The target is an archaeal dihydroneopterin aldolase, an enzyme of pterin cofactor biosynthesis.

Target sequence: MAGNKITDRDNALFEAGIKLGALYHQFTGSPVNLRTASSLEQAIQESISVQPFVESISVKIDRDLLKSKLNSEFGYTELQGPMLDVKITVKYGSSRVKVAMEFDSELNYPLMKIESLE

Starting design, a 90-residue minibinder: QKKSKKYAAISVLKEFGKPVFKVFLGIDLEDDTFDLSNLGKDFSSVDEVIEYLKENPDITEGGFRALSPDKNDSYYLELKKRLEEYFKNQ

Predicted structure:
């Protein structure tokens, strides 16, 4: 059984989870189309990358799903969870973790998954 | 004024089972691009959205656009109906 010691890895994972959760809340609903998707990816990446402990972040918006959702009246849609593929690397003290956010359609929920630990 | 008119874009989402209305300032640009700024305001009701727009007429000169992942959502339908009524008098 794990003891009651809190490690740098514990804190790194906690920070990664908070940052991905904040990203999801802040940016879902943002209007986007095929022409503006790259700018939105960059805006999200820049917003998160300036925060403490962030070593890197990669945001990709699924262009096929985006295209299928475009509003014929306006020519854009709102950014939805299933469109997002996000990976973040956090370094906290001696620990480095990579966490991904991947939308789970059965749960209708953005799952945060640990991809690697150092 | 020779600039494209500003408009309000309102996205209707649900968070924890409750409606969230996110308001963006929009302006269309060339070649199917647009400039949209998140105004940093989330609202929990259509009344709050309408009151915000009344207080900020500069972002409604070009009207409004309502967005939802579900076009049958009752909050979306209420928002759209009330915004159409509000902007009829503009």
């Amino acid at each position: 059984m794990a003891g009651n010691k809190i490690t740098d890895r514990d804190n790194a994972l906690f920070e990664a989870g908070i940052k991905l959760g904040a990203l999801y809340h802040q940016f879902t609903g943002s209007p986007v189309n095929l022409r503006t998707a790259s700018s939105l990816e960059q805006a999200i990446q820049e917003s998160i990358s300036v925060q403490p402990f962030v070593e890197s972040i990669s945001v990709k918006i699924d262009r096929d799903l985006l295209k299928s959702k475009l509003n014929s009246e306006f020519g854009y849609t709102e950014l939805q969870g299933p469109m997002l593929d996000v990976k973040i690397t956090v370094k906290y003290g001696s620990s480095r973790v990579k966490v991904a956010m991947e939308f789970d359609s059965e749960l209708n929920y953005p799952l945060m998954k640990i991809e690697s630990l150092e | 004024q020779k600039k494209s008119k500003k408009y309000a874009a309102i996205s209707v989402l649900k968070e924890f089972g409750k409606p969230v209305f996110k308001v963006f300032l929009g302006i269309d640009l060339e070649d199917d691009t647009f400039d949209l700024s998140n105004l940093g305001k989330d609202f929990s009701s259509v009344d709050e959205v309408i009151e915000y727009l009344k207080e900020n007429p500069d972002i409604t000169e070009g009207g409004f656009r309502a967005l939802s992942p579900d076009k049958n959502d009752s909050y979306y339908l209420e928002l759209k109906k009330r915004l159409e009524e509000y902007f009829k008098n503009q």

The site centres on a target strand, Gly29 to Pro31, flanked by His25 and a loop bearing the aromatic Phe74 and Tyr76. All structures and binding effects here are computed, not measured. Mutations always belong to the binder.

## Variant 1

Lys22→Met + Arg65→Pro replaces two strand residues: Lys22 hydrogen-bonds to the backbone of target His25 and Thr28, while Arg65 contacts target Phe74 and Tyr76. Computed binding falls far below that of the start. No reliable pose emerges; methionine cannot donate lysine's hydrogen bonds, and proline probably disrupts its strand.

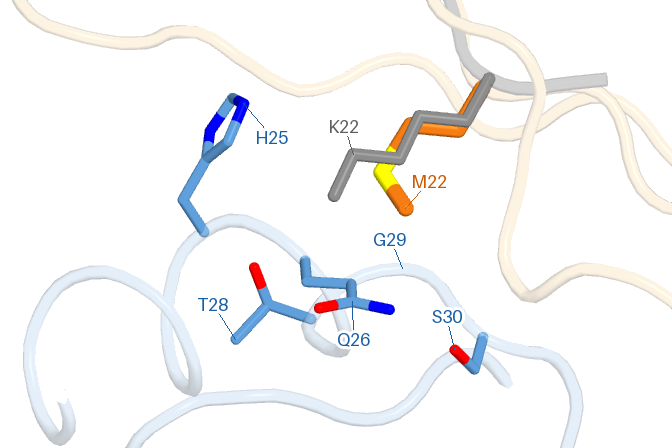
Lys22→Met on the earlier pose (old side chain gray, new orange), with target His25, Thr28 and Gly29 in blue. Each close-up shows one of several predicted models, with close polar atoms joined by dashes; the text counts only contacts that most of the models share.

## Variant 2

Leu13→Ser + Leu36→Trp + Leu67→Gln changes leucines that respectively touch target Thr28 and Gly29; Pro31; and Phe74, Tyr76 and Glu78. The variant ranks far worse than the start. Its placement is uncertain, perhaps because two nonpolar contacts turn polar while another grows bulky.

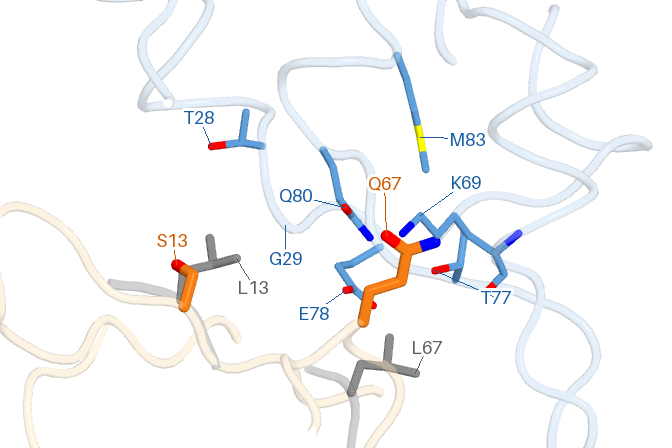
Leu67→Gln + Leu13→Ser on the earlier pose, near target Thr28, Gly29 and Glu78.

## Variant 3

Leu13→Thr + Phe34→Gly alters the leucine over target Gly29 and a loop ring resting against target Pro31 to Asn33, Thr36 and Tyr76. The pair is predicted to weaken binding greatly. No dependable complex forms, plausibly because glycine leaves nothing to replace the ring.

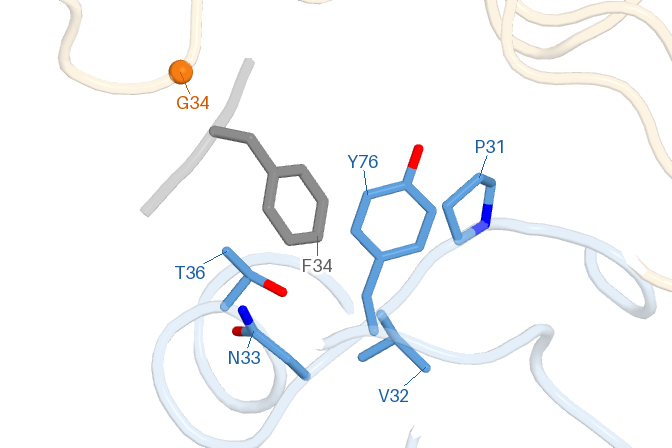
Phe34→Gly on the earlier pose, beside target Pro31, Thr36 and Tyr76.

## Variant 4

Lys22→Arg + Leu67→Phe enlarges the lysine bonded to the target backbone and the leucine beside target Phe74, Tyr76 and Glu78. Computed binding drops sharply. The pose is unresolved; since charge and hydrophobic character are preserved, shape may be the problem.

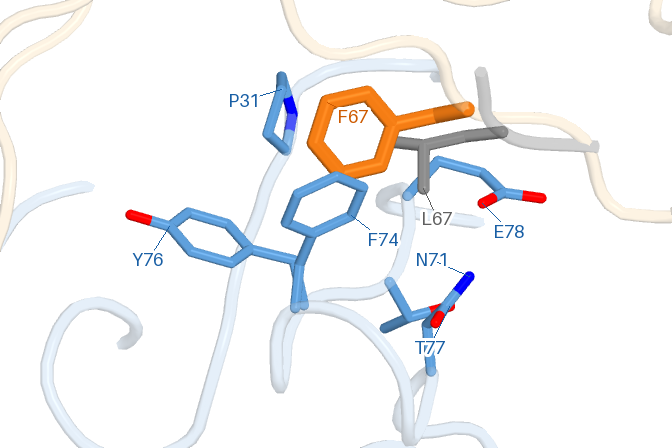
Leu67→Phe among target Phe74, Tyr76 and Glu78.

## Variant 5

Asp31→Ser + Arg65→Glu changes a loop aspartate that grazes target Arg35 and the arginine against target Phe74 and Tyr76. This variant is predicted to bind far more tightly and becomes the running best.

The pose shifts. Binder Leu29, Glu30 and Ser31 gain backbone hydrogen bonds to target Arg35, and binder Ala9 meets target Pro31. Binder Phe34 moves to the target helix at Ser39, Leu40 and Ala43, while Glu65 keeps only target Phe74. The new seating may explain the gain, but neither mutation can be credited alone.

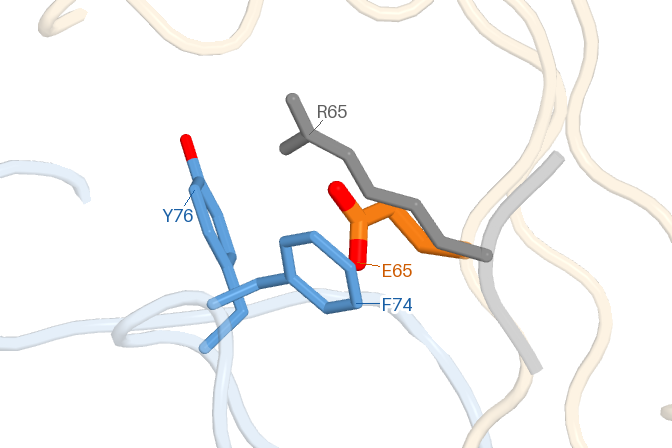
Arg65→Glu beside target Phe74 and Tyr76.

## Variant 6

Phe24→Trp + Thr33→Glu alters the ring covering target Gly29 to Pro31 and a threonine brushing target Thr36 and Ser39. It ranks worse than the running best. Both new residues keep those contacts, but hydrogen bonds to target His25 and Arg35 disappear elsewhere, suggesting a disturbed fit.

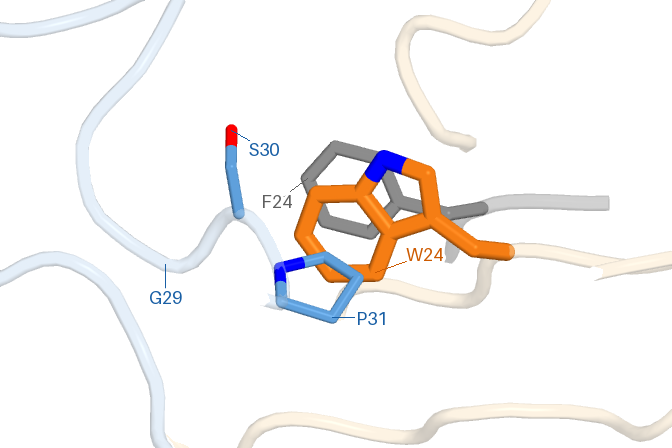
Phe24→Trp over target Gly29, Ser30 and Pro31.

## Variant 7

Phe24→Trp + Glu30→Val pairs the same ring change with replacement of a glutamate whose backbone bonds to target Arg35. Computed binding goes down. Trp24 keeps its contacts, but binder Leu29 and Val30 lose bonds to target Arg35, as does binder Asp42 to target His25. The recurring losses hint that tryptophan's bulk pushes other contacts apart, although it is never tested alone.

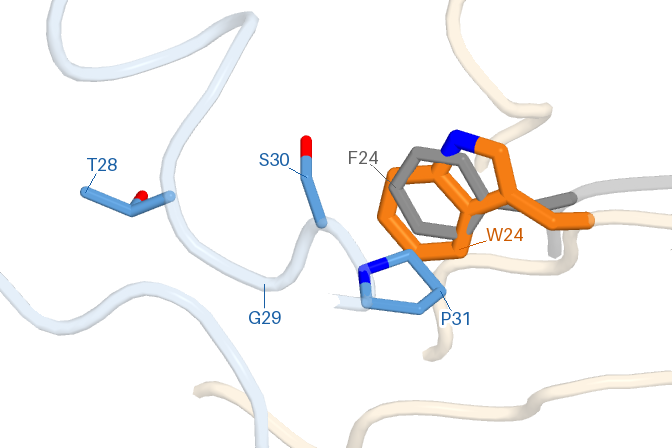
Phe24→Trp alongside target Thr28 to Pro31.

## Variant 8

In Ser11→Gln + Leu36→Ile, the original serine hydrogen-bonds to the backbone of target Gly29, and the leucine touches target Ala43. The variant is predicted to bind far more weakly. It finds no clear pose; glutamine may be too long for serine's close approach.

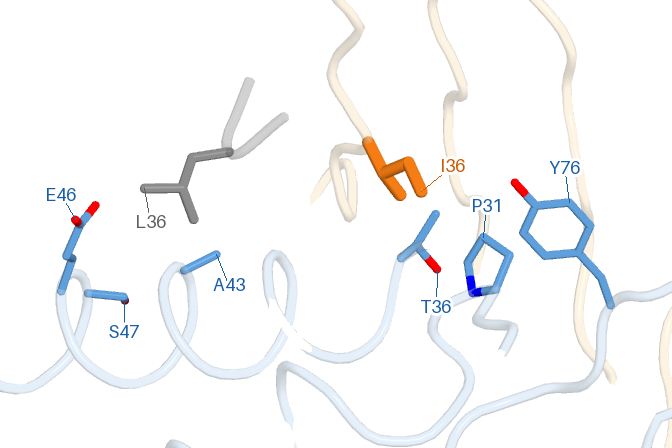
Leu36→Ile on the earlier pose, near target Ala43 and Glu46.

## Variant 9

Asp28→Met + Phe34→Ile replaces an aspartate skimming target Tyr76 and the ring against target Ser39, Leu40 and Ala43. It ranks far worse. The binder cannot be placed reliably, possibly because branched isoleucine covers the helix less well than a flat ring.

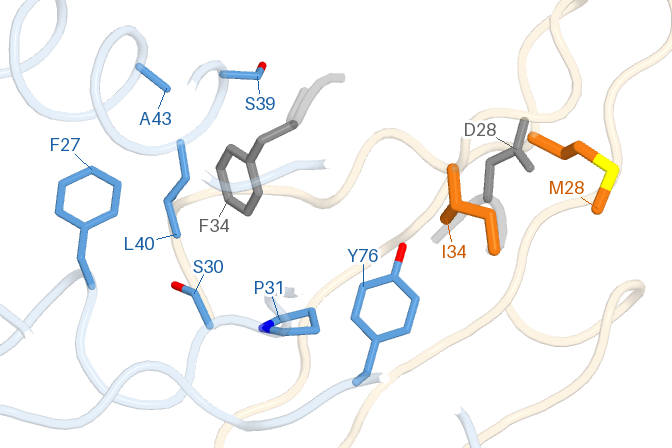
Phe34→Ile + Asp28→Met on the earlier pose, with target Ser39, Leu40, Ala43 and Tyr76.

## Variant 10

Glu65→Met + Pro69→Lys changes residues touching target Phe74 and Glu78, respectively. Computed binding goes up, and both mutations join the running best. Met65 now lies against target Phe74 and Tyr76, while the Lys69 backbone hydrogen-bonds to target Glu78. Either could help: flexible, nonpolar methionine suits aromatic rings, and lysine has the backbone NH that proline lacks.

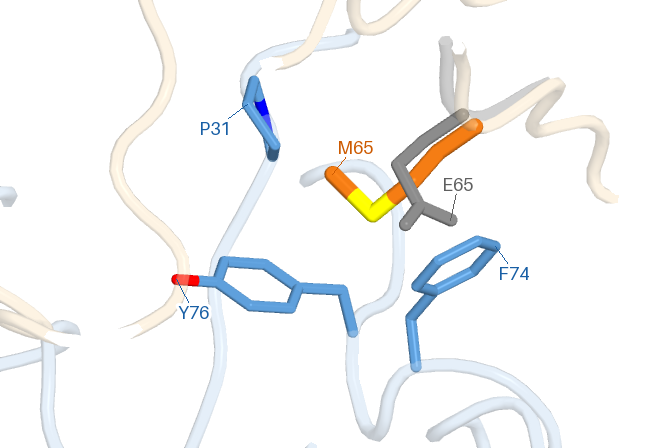
Glu65→Met with target Pro31, Phe74 and Tyr76.

## Variant 11

Leu13→Tyr + Phe34→Tyr alters the contacts with target Gly29 and with target Ser39, Leu40 and Ala43. Together they are predicted to weaken binding severely. No trustworthy pose results; tyrosine may crowd the first position or bury an unpaired hydroxyl at the second.

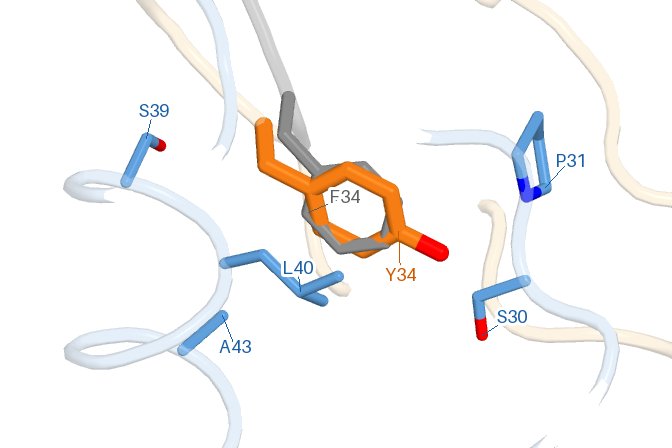
Phe34→Tyr beside target Ser39, Leu40 and Ala43.

## Variant 12

Glu15→Arg + Phe64→Met replaces a glutamate hydrogen-bonded to target His25 and a ring only just reaching target Phe74. Computed binding falls steeply. Arg15 rests on that histidine and bonds to its backbone, while Met64 stays marginal. Binder Leu29 leaves target Phe74, and binder Met65 trades both target rings for Pro31 and Glu78, so lost aromatic packing may contribute.

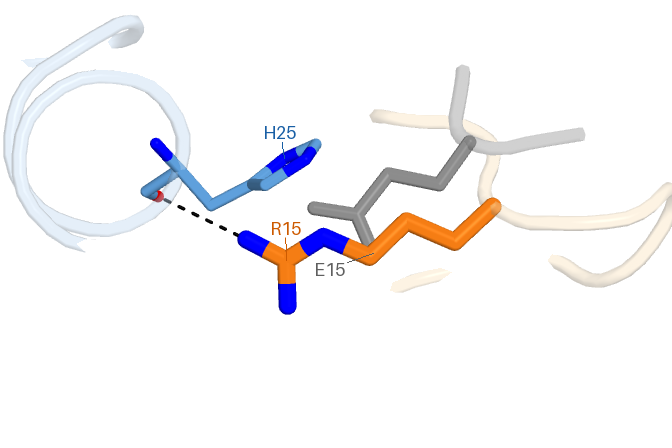
Glu15→Arg next to target His25.

## Variant 13

Leu29→Ala + Leu67→Met changes one leucine against target Phe74 and Tyr76 and another against target Pro31, Thr77 and Glu78. The result ranks far worse. Met67 keeps its partners, but Ala29 has no lasting contact and binder Lys22 leaves target Gly29. Alanine's short reach is a likely factor.

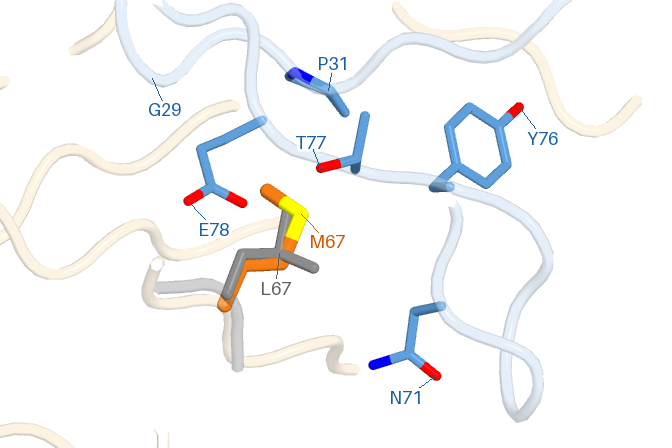
Leu67→Met among target Pro31, Thr77 and Glu78.

## Variant 14

Phe24→Tyr + Leu67→Pro alters two strand residues that both touch target Pro31. Much weaker binding is predicted. There is no settled pose to inspect, but proline could break strand pairing, and the added hydroxyl may fit poorly.

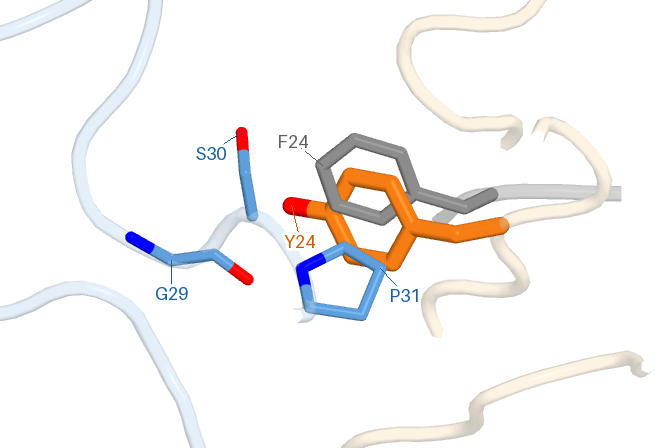
Phe24→Tyr over target Gly29, Ser30 and Pro31.

## Variant 15

Leu29→Phe + Met65→Ala enlarges one partner of target Phe74 and Tyr76 and shrinks another. Computed binding goes down markedly. The arrangement is uncertain; presumably a rigid ring at one position cannot make up for lost reach at the other.

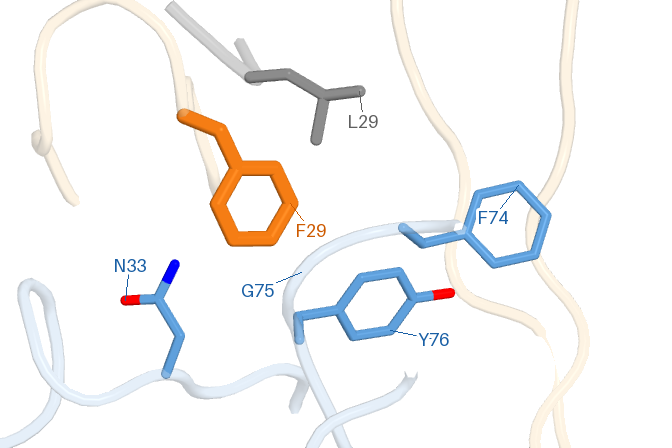
Leu29→Phe near target Phe74 and Tyr76.

## Variant 16

Leu13→Phe + Leu36→Tyr puts rings in place of leucines touching target Gly29 and Ala43, respectively. This ranks far worse. Tyr36 lies along the target helix and hydrogen-bonds to target Thr36 and the Pro31 backbone, yet Phe13 loses steady contact and binder Phe34 leaves target Leu40. The new contacts apparently fail to repay the disruption.

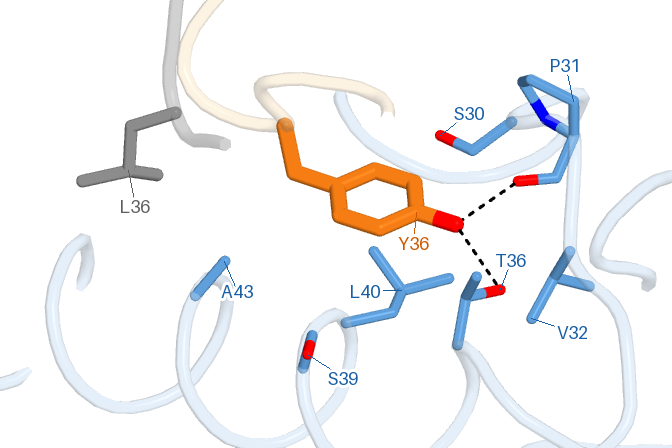
Leu36→Tyr with target Pro31, Thr36, Leu40 and Ala43.

## Variant 17

Leu36→Gln + Asp58→Lys + Ile59→Pro changes the leucine on target Ala43 and two loop residues without persistent target contacts. The combination is predicted to strengthen binding and is carried forward. Gln36 retains target Ala43 and adds a hydrogen bond to target Glu46, a plausible source of the gain. Lys58 and Pro59 remain off the interface, so contacts cannot explain any part they play.

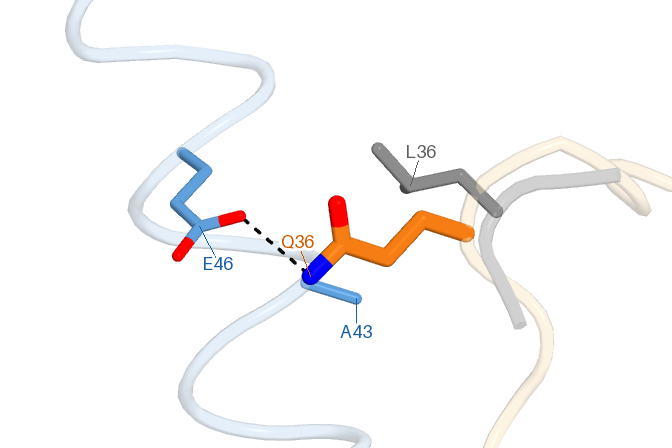
Leu36→Gln beside target Ala43 and Glu46.

## The resulting design

Variant 17 is the overall best and ranks far better than the start. It carries Asp31→Ser + Leu36→Gln + Asp58→Lys + Ile59→Pro + Arg65→Met + Pro69→Lys.

Final sequence: QKKSKKYAAISVLKEFGKPVFKVFLGIDLESDTFDQSNLGKDFSSVDEVIEYLKENPKPTEGGFMALSKDKNDSYYLELKKRLEEYFKNQ

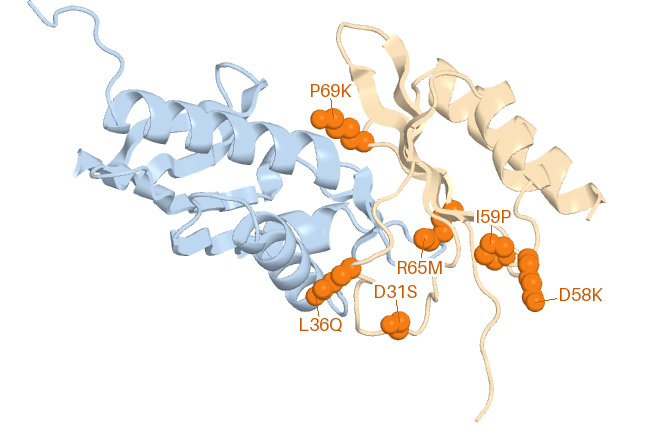
The final complex, with the target pale blue, the binder pale orange and side chains that differ from the start as orange spheres.

## What this target wants

Because mutations always come in groups, the preferences at single positions are inferences. Along target Gly29 to Pro31, the predictions favor a close fit from the binder: small Ala9, short hydrogen-bonding Ser11, nonpolar Leu13 and Phe24, and Lys22, with Glu15 bonding to target His25.

Around target Phe74 and Tyr76, they favor medium-sized nonpolar side chains, binder Leu29 and Met65. Nearby, binder Leu67 covers target Pro31, Thr77 and Glu78, and the backbone at binder position 69 bonds to that glutamate. Against the target helix, they favor binder Phe34 and a slender polar Gln36, with the preceding binder loop engaging target Arg35.

The predictions argue against proline in the binder's contacting strands, bulky rings at positions 13 and 36, enlarging Phe24, reversing the charge of Glu15, and trimming positions 29, 34 or 65 to alanine or glycine.